# Side-chain changes in a nanobody designed against YoeB

The target was the putative mRNA interferase YoeB from Bacteroidota: MSFGFTSQFKKDFKKLKSENSKLSSKVMELLFSIEDCLNRPLEGIGQPELLKGNLARCYSRRINQKHRLIYTYSSKDKIELISCYGHYSDK

The starting binder was a nanobody (VHH): QVQLVESGGGLVQAGGSLKVSCAASGRTSSIYAMAWFRQAPGKEREFVSGIDDDGNTNYADSVKGRFTISRDNTKNTVSLQMDSLKPEDTAVYYCAATLIRIDPEDWDELFVYWGQGTQVTVSS

The two are predicted to dock like this:
């Protein structure tokens, strides 16, 4: 079981930490929940959902009102963290 | 939730050796990597050494050849053997952990679990 990340996630995570350290802590809580629910990807905290359109096959979980964790499963127990700053519908 | 507790710090003469250890508890099976950072008075915290769950290690240039990191995943303990110590190694040494794969450029940015630190003092 592992979490990888994109360059965008790395950039986003820095922004979350500088904005409010509680937000980066929330991301880690979401990662624990993703790990706990590997066989049930739409269960757990953060209201997980499967995205559509150009983000198809990506999942979203809520960090707060403004921010979403976007990720995908690259295999059964490998997750790629794509972004965590802002909301995909605000683009 | 991950808790980290450091031990083994102390006072040592220049040229001497010291071993610090870090014990992880809680959700330890989720930990991908553990690392040592240090912070000297009036300076920013800096990366010292890290080890991932595959056993790959990294070292800051200032400690290469003198420090050795090791990890016992069955106990979730990481140790740092510090040899040929210099006064400039004096600092509080912090253990840190992450669930996310390590990139040398991201050591400070991706570690979110930290111990309270252990003091290492090297006298001349």
């Amino acid at each position: 079981m592992s979490f990888g990340f994109t360059s965008q996630f790395k950039k986003d995570f820095k922004k979350l930490k500088s904005e409010n350290s509680k937000l980066s802590s929330k991301v880690m809580e979401l990662l624990f929940s993703i790990e706990d629910c590997l066989n049930r990807p739409l269960e757990g905290i953060g209201q997980p959902e499967l995205l559509k359109g150009n983000l198809a096959r990506c999942y979203s979980r809520r960090i707060n009102q403004k921010h979403r964790l976007i990720y995908t499963y690259s295999s059964k127990d490998k997750i790629e963290l794509i972004s965590c700053y802002g909301h995909y519908s605000d683009k | 939730q991950v808790q980290l507790v450091e031990s083994g710090g102390g006072l040592v003469q220049a040229g001497g050796s010291l071993k610090v250890s870090c014990a992880a508890s809680g959700r330890t099976s989720s930990i991908y990597a553990m690392a040592w950072f240090r912070q000297a008075p009036g300076k920013e915290r800096e990366f010292v050494s890290g080890i991932d769950d595959d056993g790959n290690t990294n070292y800051a240039d200032s400690v290469k050849g003198r420090f050795t990191i090791s990890r016992d995943n069955t106990k979730n303990t990481v140790s740092l053997q510090m040899d040929s110590l210099k006064p400039e190694d004096t600092a509080v040494y912090y253990c840190a952990a992450t669930l996310i794969r390590i990139d040398p450029e991201d050591w400070d940015e991706l570690f979110v679990y930290w111990g309270q630190g252990t003091q290492v003092t090297v006298s001349s």

The site combined a strand near the target's N terminus, including F3 and F5, with two helical stretches. One carried F13 and the basic K10, K14 and K17; the other carried the hydrophobic M28, L31 and F32 beside the acidic E35 and D36. The starting nanobody met this surface through its CDR1 and CDR3 loops. Numbering ran sequentially along each chain and followed no antibody scheme.

All structures and outcomes were predicted, and none rested on binding measurements.

## 1. Position 104

The first mutant changed P to E at position 104, where the CDR3 proline had no stable target contact. It scored above the starting design and became the best design so far. E104 also stayed off the target, but binder I100 and R101 gained contacts with target K10. Removing proline's backbone constraint may have let the loop settle differently.

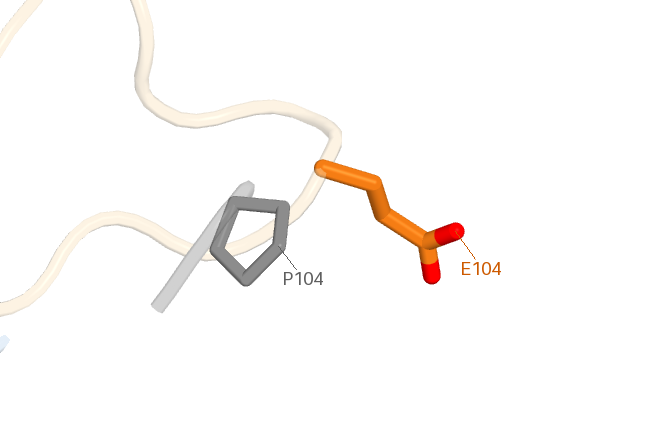
P to E at position 104, with the old side chain gray and the new orange; target residues, elsewhere blue, are too distant to appear. Each close-up shows one of several predicted models, with close polar atoms joined by dashes; the discussion ignores those that don't recur across predictions.

## 2. Positions 109 and 110

This mutant combined E to S at position 109 with L to V at position 110. E109 had formed a salt bridge with target K14 and a backbone hydrogen bond with K17, while L110 lay against target F13 and K14. The pair scored below the best design so far and was dropped. Both shorter residues retained only packing against K14, so lost polar contacts, lost hydrophobic contact or both could have been responsible.

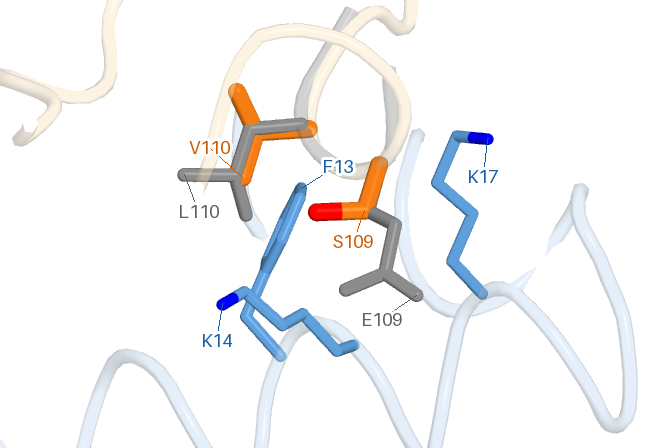
E to S at position 109 and L to V at position 110, with target F13, K14 and K17.

## 3. Positions 27 and 103

R to T at position 27 accompanied D to G at position 103. In CDR1, R27 had rested on target F32 and paired with E35 and D36; in CDR3, D103 had paired with target K10. The mutant scored far below the best design so far and was discarded. It could not be placed reliably on the target. Removing salt bridges from two loops was a plausible cause, although neither change could be blamed alone.

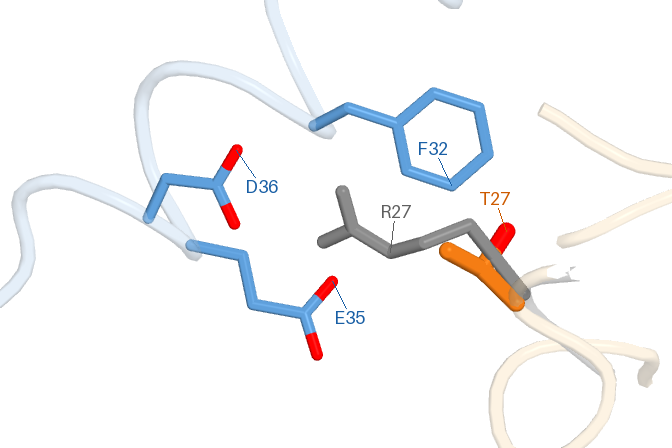
R to T at position 27, overlaid on the earlier pose, with target F32, E35 and D36.

## 4. Positions 53, 100 and 112

Three changes came together: D to R at position 53, I to L at position 100 and V to M at position 112. D53, in CDR2, had no regular partner. I100 had touched target F5, F9, K10, F13 and M28, and V112 had shared F13 and M28. Scoring above the best design so far, this mutant replaced it.

The pose shifted. R53 hydrogen-bonded to the backbone of target M1, L100 touched only F5, and M112 kept valine's partners. Binder R101 formed a backbone-to-backbone hydrogen bond with target F3, while binder L99 and I102 reached target L31 and F5, respectively. R101 and D103 released target K10, and L99 left M28. Closer pairing with the strand may have helped, but this mutant did not separate the contributions.

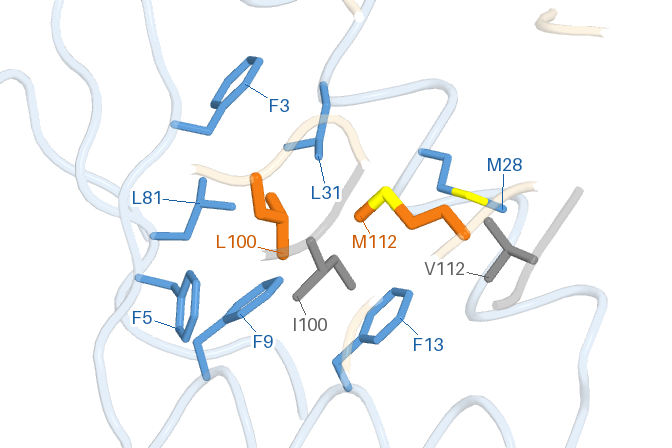
I to L at position 100 and V to M at position 112, with target residues including F5, F13 and M28.

## 5. Position 111

The change of F to M at position 111 replaced a CDR3 residue that only grazed target K17. The result scored above the best design so far and was carried forward. M111 was equally peripheral, but binder E109 gained a backbone hydrogen bond to K17, suggesting that the more flexible side chain let the neighboring backbone adjust.

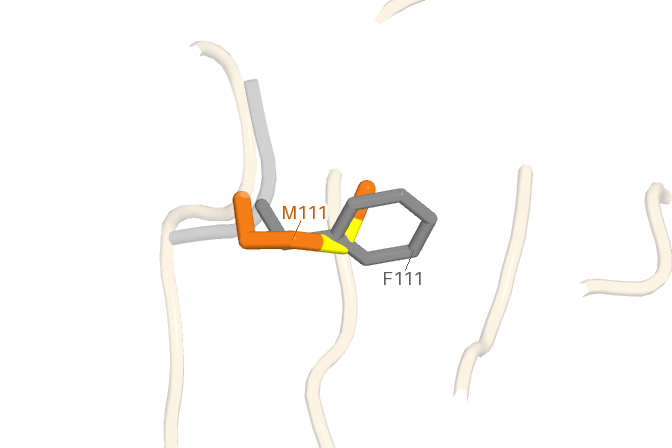
F to M at position 111, with no target residue near enough to draw.

## 6. Positions 27, 101 and 113

This mutant carried R to Y at position 27, R to L at position 101 and Y to F at position 113. R27 had engaged target F32, E35 and D36, R101 had run along target S2, F3 and G4, and Y113 had covered target M28 and F32. It scored below the best design so far and was set aside. These positions kept their packing and the backbone bond to F3, but lost the salt bridges and the hydrogen bond to S2. Hydrophobic contact apparently did not compensate.

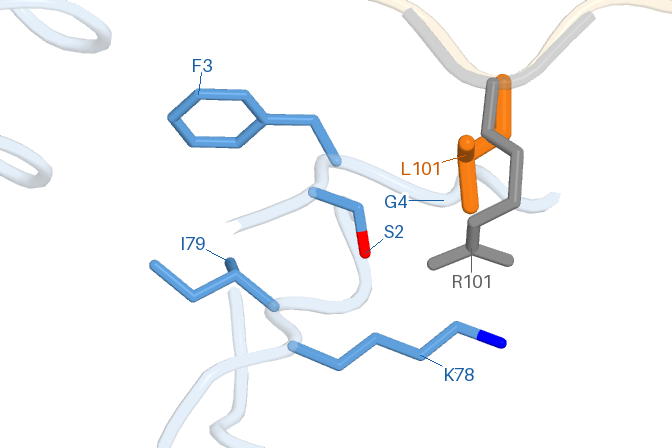
R to L at position 101, with target residues including S2, F3 and G4.

## 7. Position 112

M to V at position 112 restored the starting residue where methionine had lain against target F13 and M28. The best design so far stood, as the mutant scored far below it. Valine touched the same residues, while binder R101 lost its bond to target S2 and L99 gained contact with M28. This isolated a preference for methionine in this background, perhaps because its longer, unbranched chain fitted the surface better.

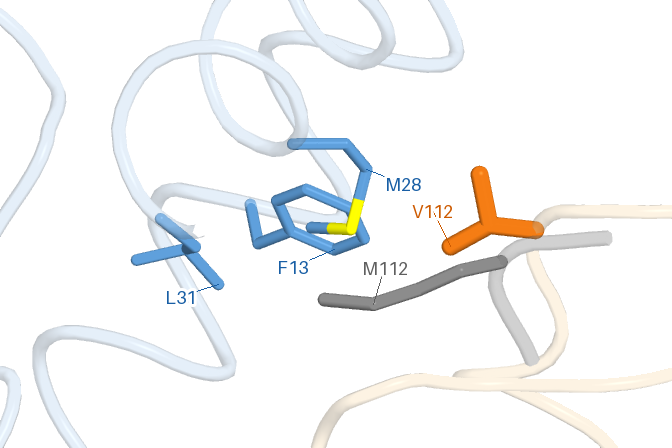
M to V at position 112, with target F13, M28 and L31.

## 8. Position 108

D to N at position 108 neutralized a CDR3 residue without a consistent target partner. The mutant scored about level with the best design so far and was not retained. N108 found no partner either, so this charge probably mattered little.

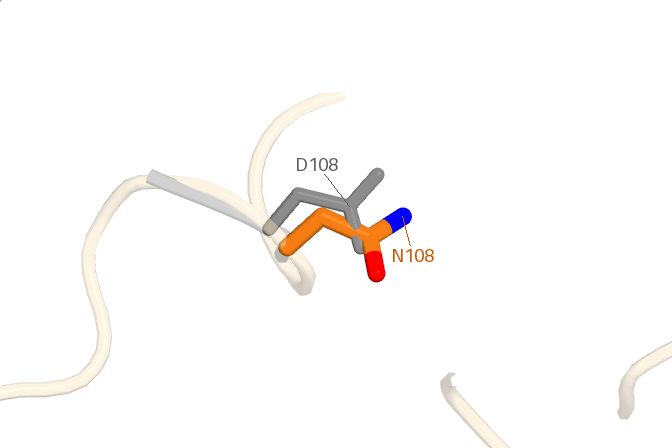
D to N at position 108, with no target residue within drawing range.

## 9. Position 99

L to F at position 99 enlarged a CDR3 side chain seated against target L31 and F32. This scored far below the best design so far, and leucine stayed. F99 kept F32 but lost L31, and binder E109 stopped packing against target K10. The rigid ring may have fitted poorly where leucine had spanned both residues.

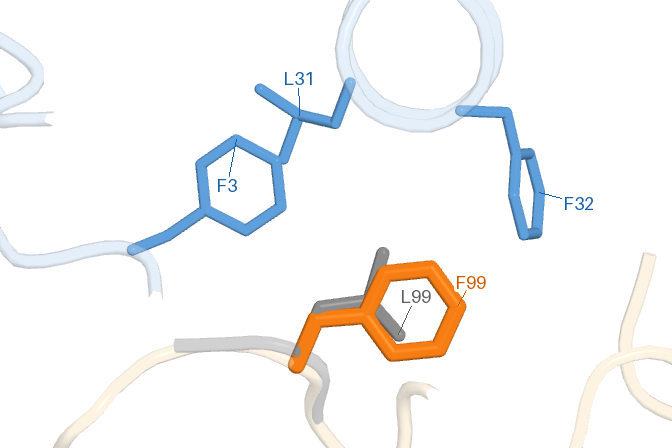
L to F at position 99, with target F3, L31 and F32.

## 10. Position 32

In the binder's CDR1, Y to F at position 32 removed a hydroxyl from a residue with no lasting target contact. Scoring roughly even with the best design so far, the mutant was not adopted. The new ring likewise stayed out of the interface, consistent with a dispensable hydroxyl.

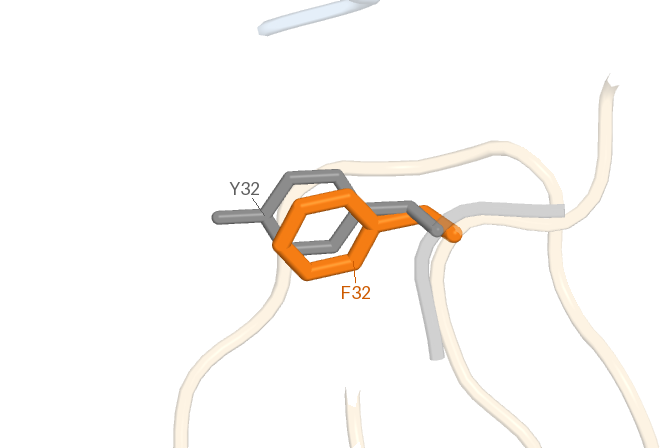
Y to F at binder position 32, with no target residue close enough to show.

## 11. Position 99

L to N at position 99 exchanged the leucine on target L31 and F32 for a polar residue of similar size. The mutant scored below the best design so far and was dropped. N99 merely brushed target F3 and F32, probably because an amide suited this nonpolar patch poorly.

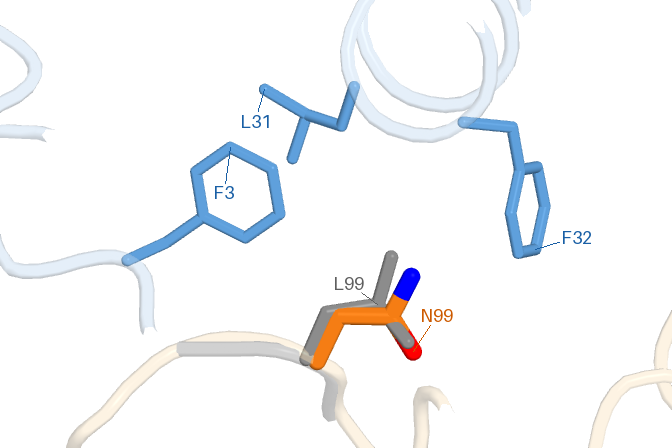
L to N at position 99, with target F3, L31 and F32.

## 12. Positions 53, 99 and 112

R to K at position 53 joined L to Y at position 99 and M to F at position 112. On the target, R53 had bonded to M1, L99 had touched L31 and F32, and M112 had touched F13 and M28. The combination scored far below the best design so far and went no further. K53 lost M1, Y99 traded L31 for F3, and F112 added L31. Two new rings may have crowded the patch, although the lost hydrogen bond could also have contributed.

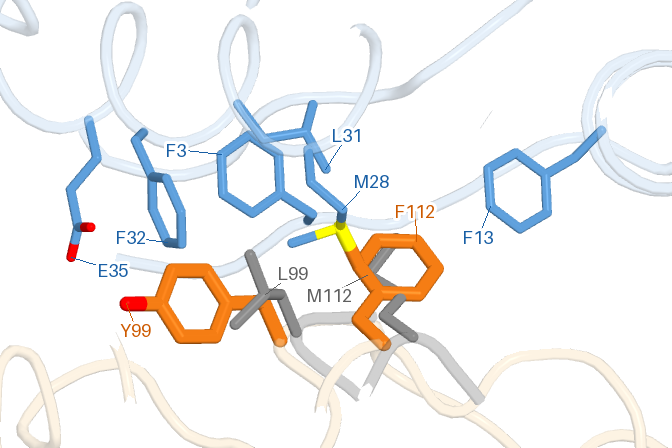
L to Y at position 99 and M to F at position 112, with target residues including F3, F13, M28, L31 and F32.

## 13. Positions 103 and 109

D to G at position 103 was paired with E to D at position 109. D103 no longer had a stable partner, whereas E109 formed salt bridges with target K10 and K14 and a backbone hydrogen bond with K17. The mutant scored above the best design so far, and both changes were kept.

D109 preserved those contacts, binder E105 gained a backbone hydrogen bond to K10, and binder L110 reached target F13. G103 stayed clear of the target. Its flexibility, the shorter acid or both may have drawn the loop closer. Unlike in mutant 3, glycine displaced no salt bridge to the target, and R27 remained.

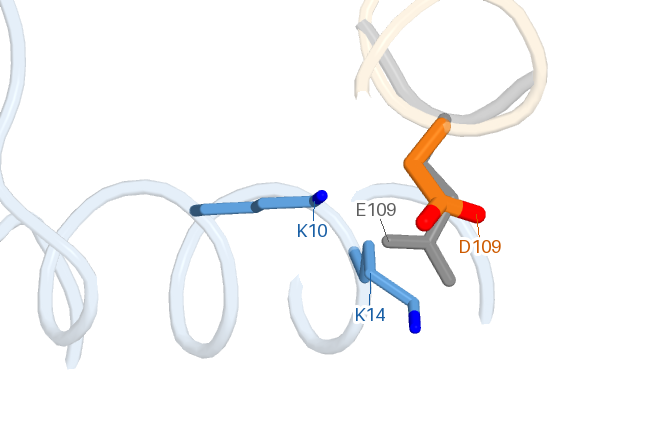
E to D at position 109, with target K10 and K14.

## 14. Position 109

D to K at position 109 reversed the charge facing target K10 and K14. Aspartate was retained, since the mutant scored below the best design so far. K109 still touched K14 and K17, but both salt bridges disappeared, as did the contacts just gained by E105 and L110. Repulsion among the lysines was a likely contributor.

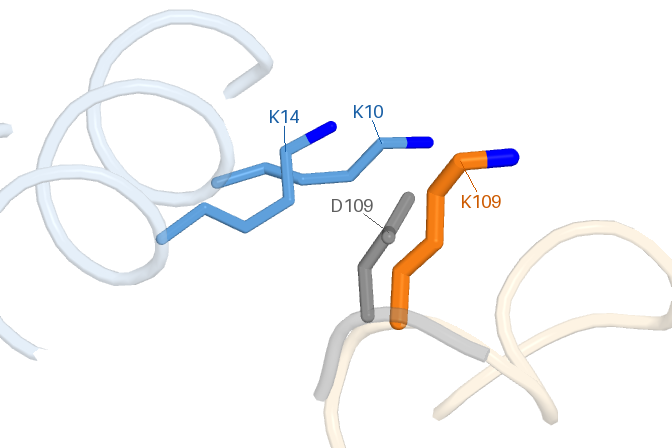
D to K at position 109, with target K10 and K14.

## 15. Positions 101 and 110

This mutant changed R to H at position 101 and L to I at position 110. R101 had hydrogen-bonded to target S2 and the F3 backbone, and L110 had rested against target F5, K10 and F13. It scored far below the best design so far and was discarded. H101 lost S2, I110 lost F13, and binder I102 and E105 lost their respective contacts with F5 and K10. Histidine's shorter reach or isoleucine's different branching may have unsettled the loop.

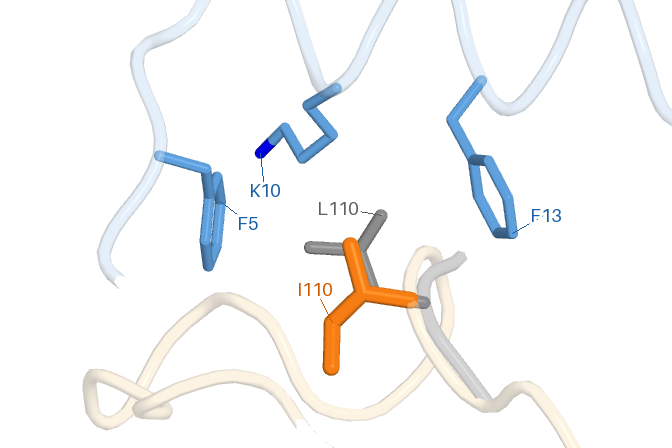
L to I at position 110, with target F5, K10 and F13.

## 16. Position 99

L to E at position 99 put an acid in place of the leucine contacting target L31 and F32. The mutant scored far below the best design so far and was not kept. No dependable pose emerged, leaving no contacts to interpret, but burying a charge against this hydrophobic patch would probably have been costly.

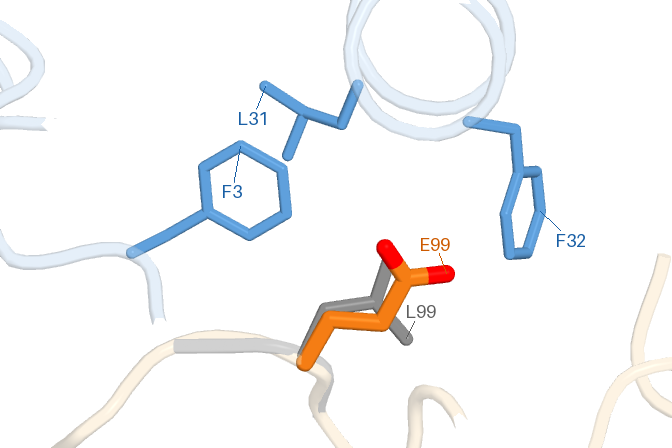
L to E at position 99, overlaid on the earlier pose, with target F3, L31 and F32.

## The final design and the target's preferences

Mutant 13 was the overall best, scoring far above the start with a confidently predicted interface: QVQLVESGGGLVQAGGSLKVSCAASGRTSSIYAMAWFRQAPGKEREFVSGIDRDGNTNYADSVKGRFTISRDNTKNTVSLQMDSLKPEDTAVYYCAATLLRIGEEDWDDLMMYWGQGTQVTVSS

It differed from the starting nanobody in carrying R53, L100, G103, E104, D109, M111 and M112.

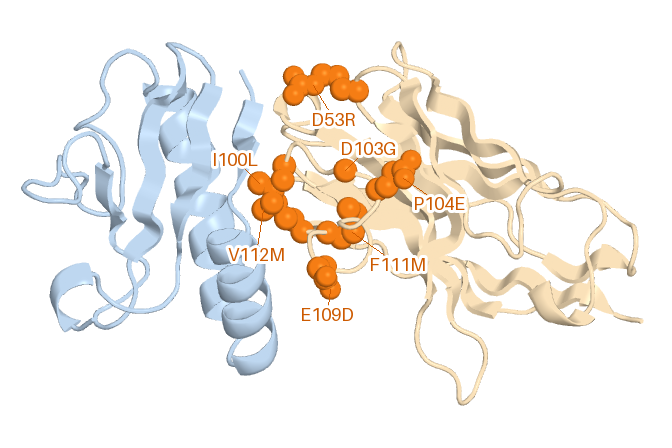
The final complex, with the target pale blue, the binder pale orange and the changed side chains as orange spheres.

The predictions favored a closely fitted hydrophobic center in CDR3. The clearest preferences were leucine at position 99, against target L31 and F32, and methionine at position 112, against F13 and M28. Binder L100, I102, L110 and Y113 completed the packing. At the margins, glutamate was preferred to proline at position 104, and methionine to phenylalanine at position 111.

Around that center, the predictions favored complementary polar groups, particularly an acid at position 109 facing target K10 and K14, with binder D106 also pairing with K10. Arginine appeared suitable at position 27, facing target E35 and D36, and at positions 53 and 101, beside the target's N terminus. These arginines and L110, however, were changed only in combinations.

The predictions disfavored aromatic, polar or acidic replacements at position 99, valine at position 112 and lysine at position 109, as well as combinations that removed R27, R101 or L110.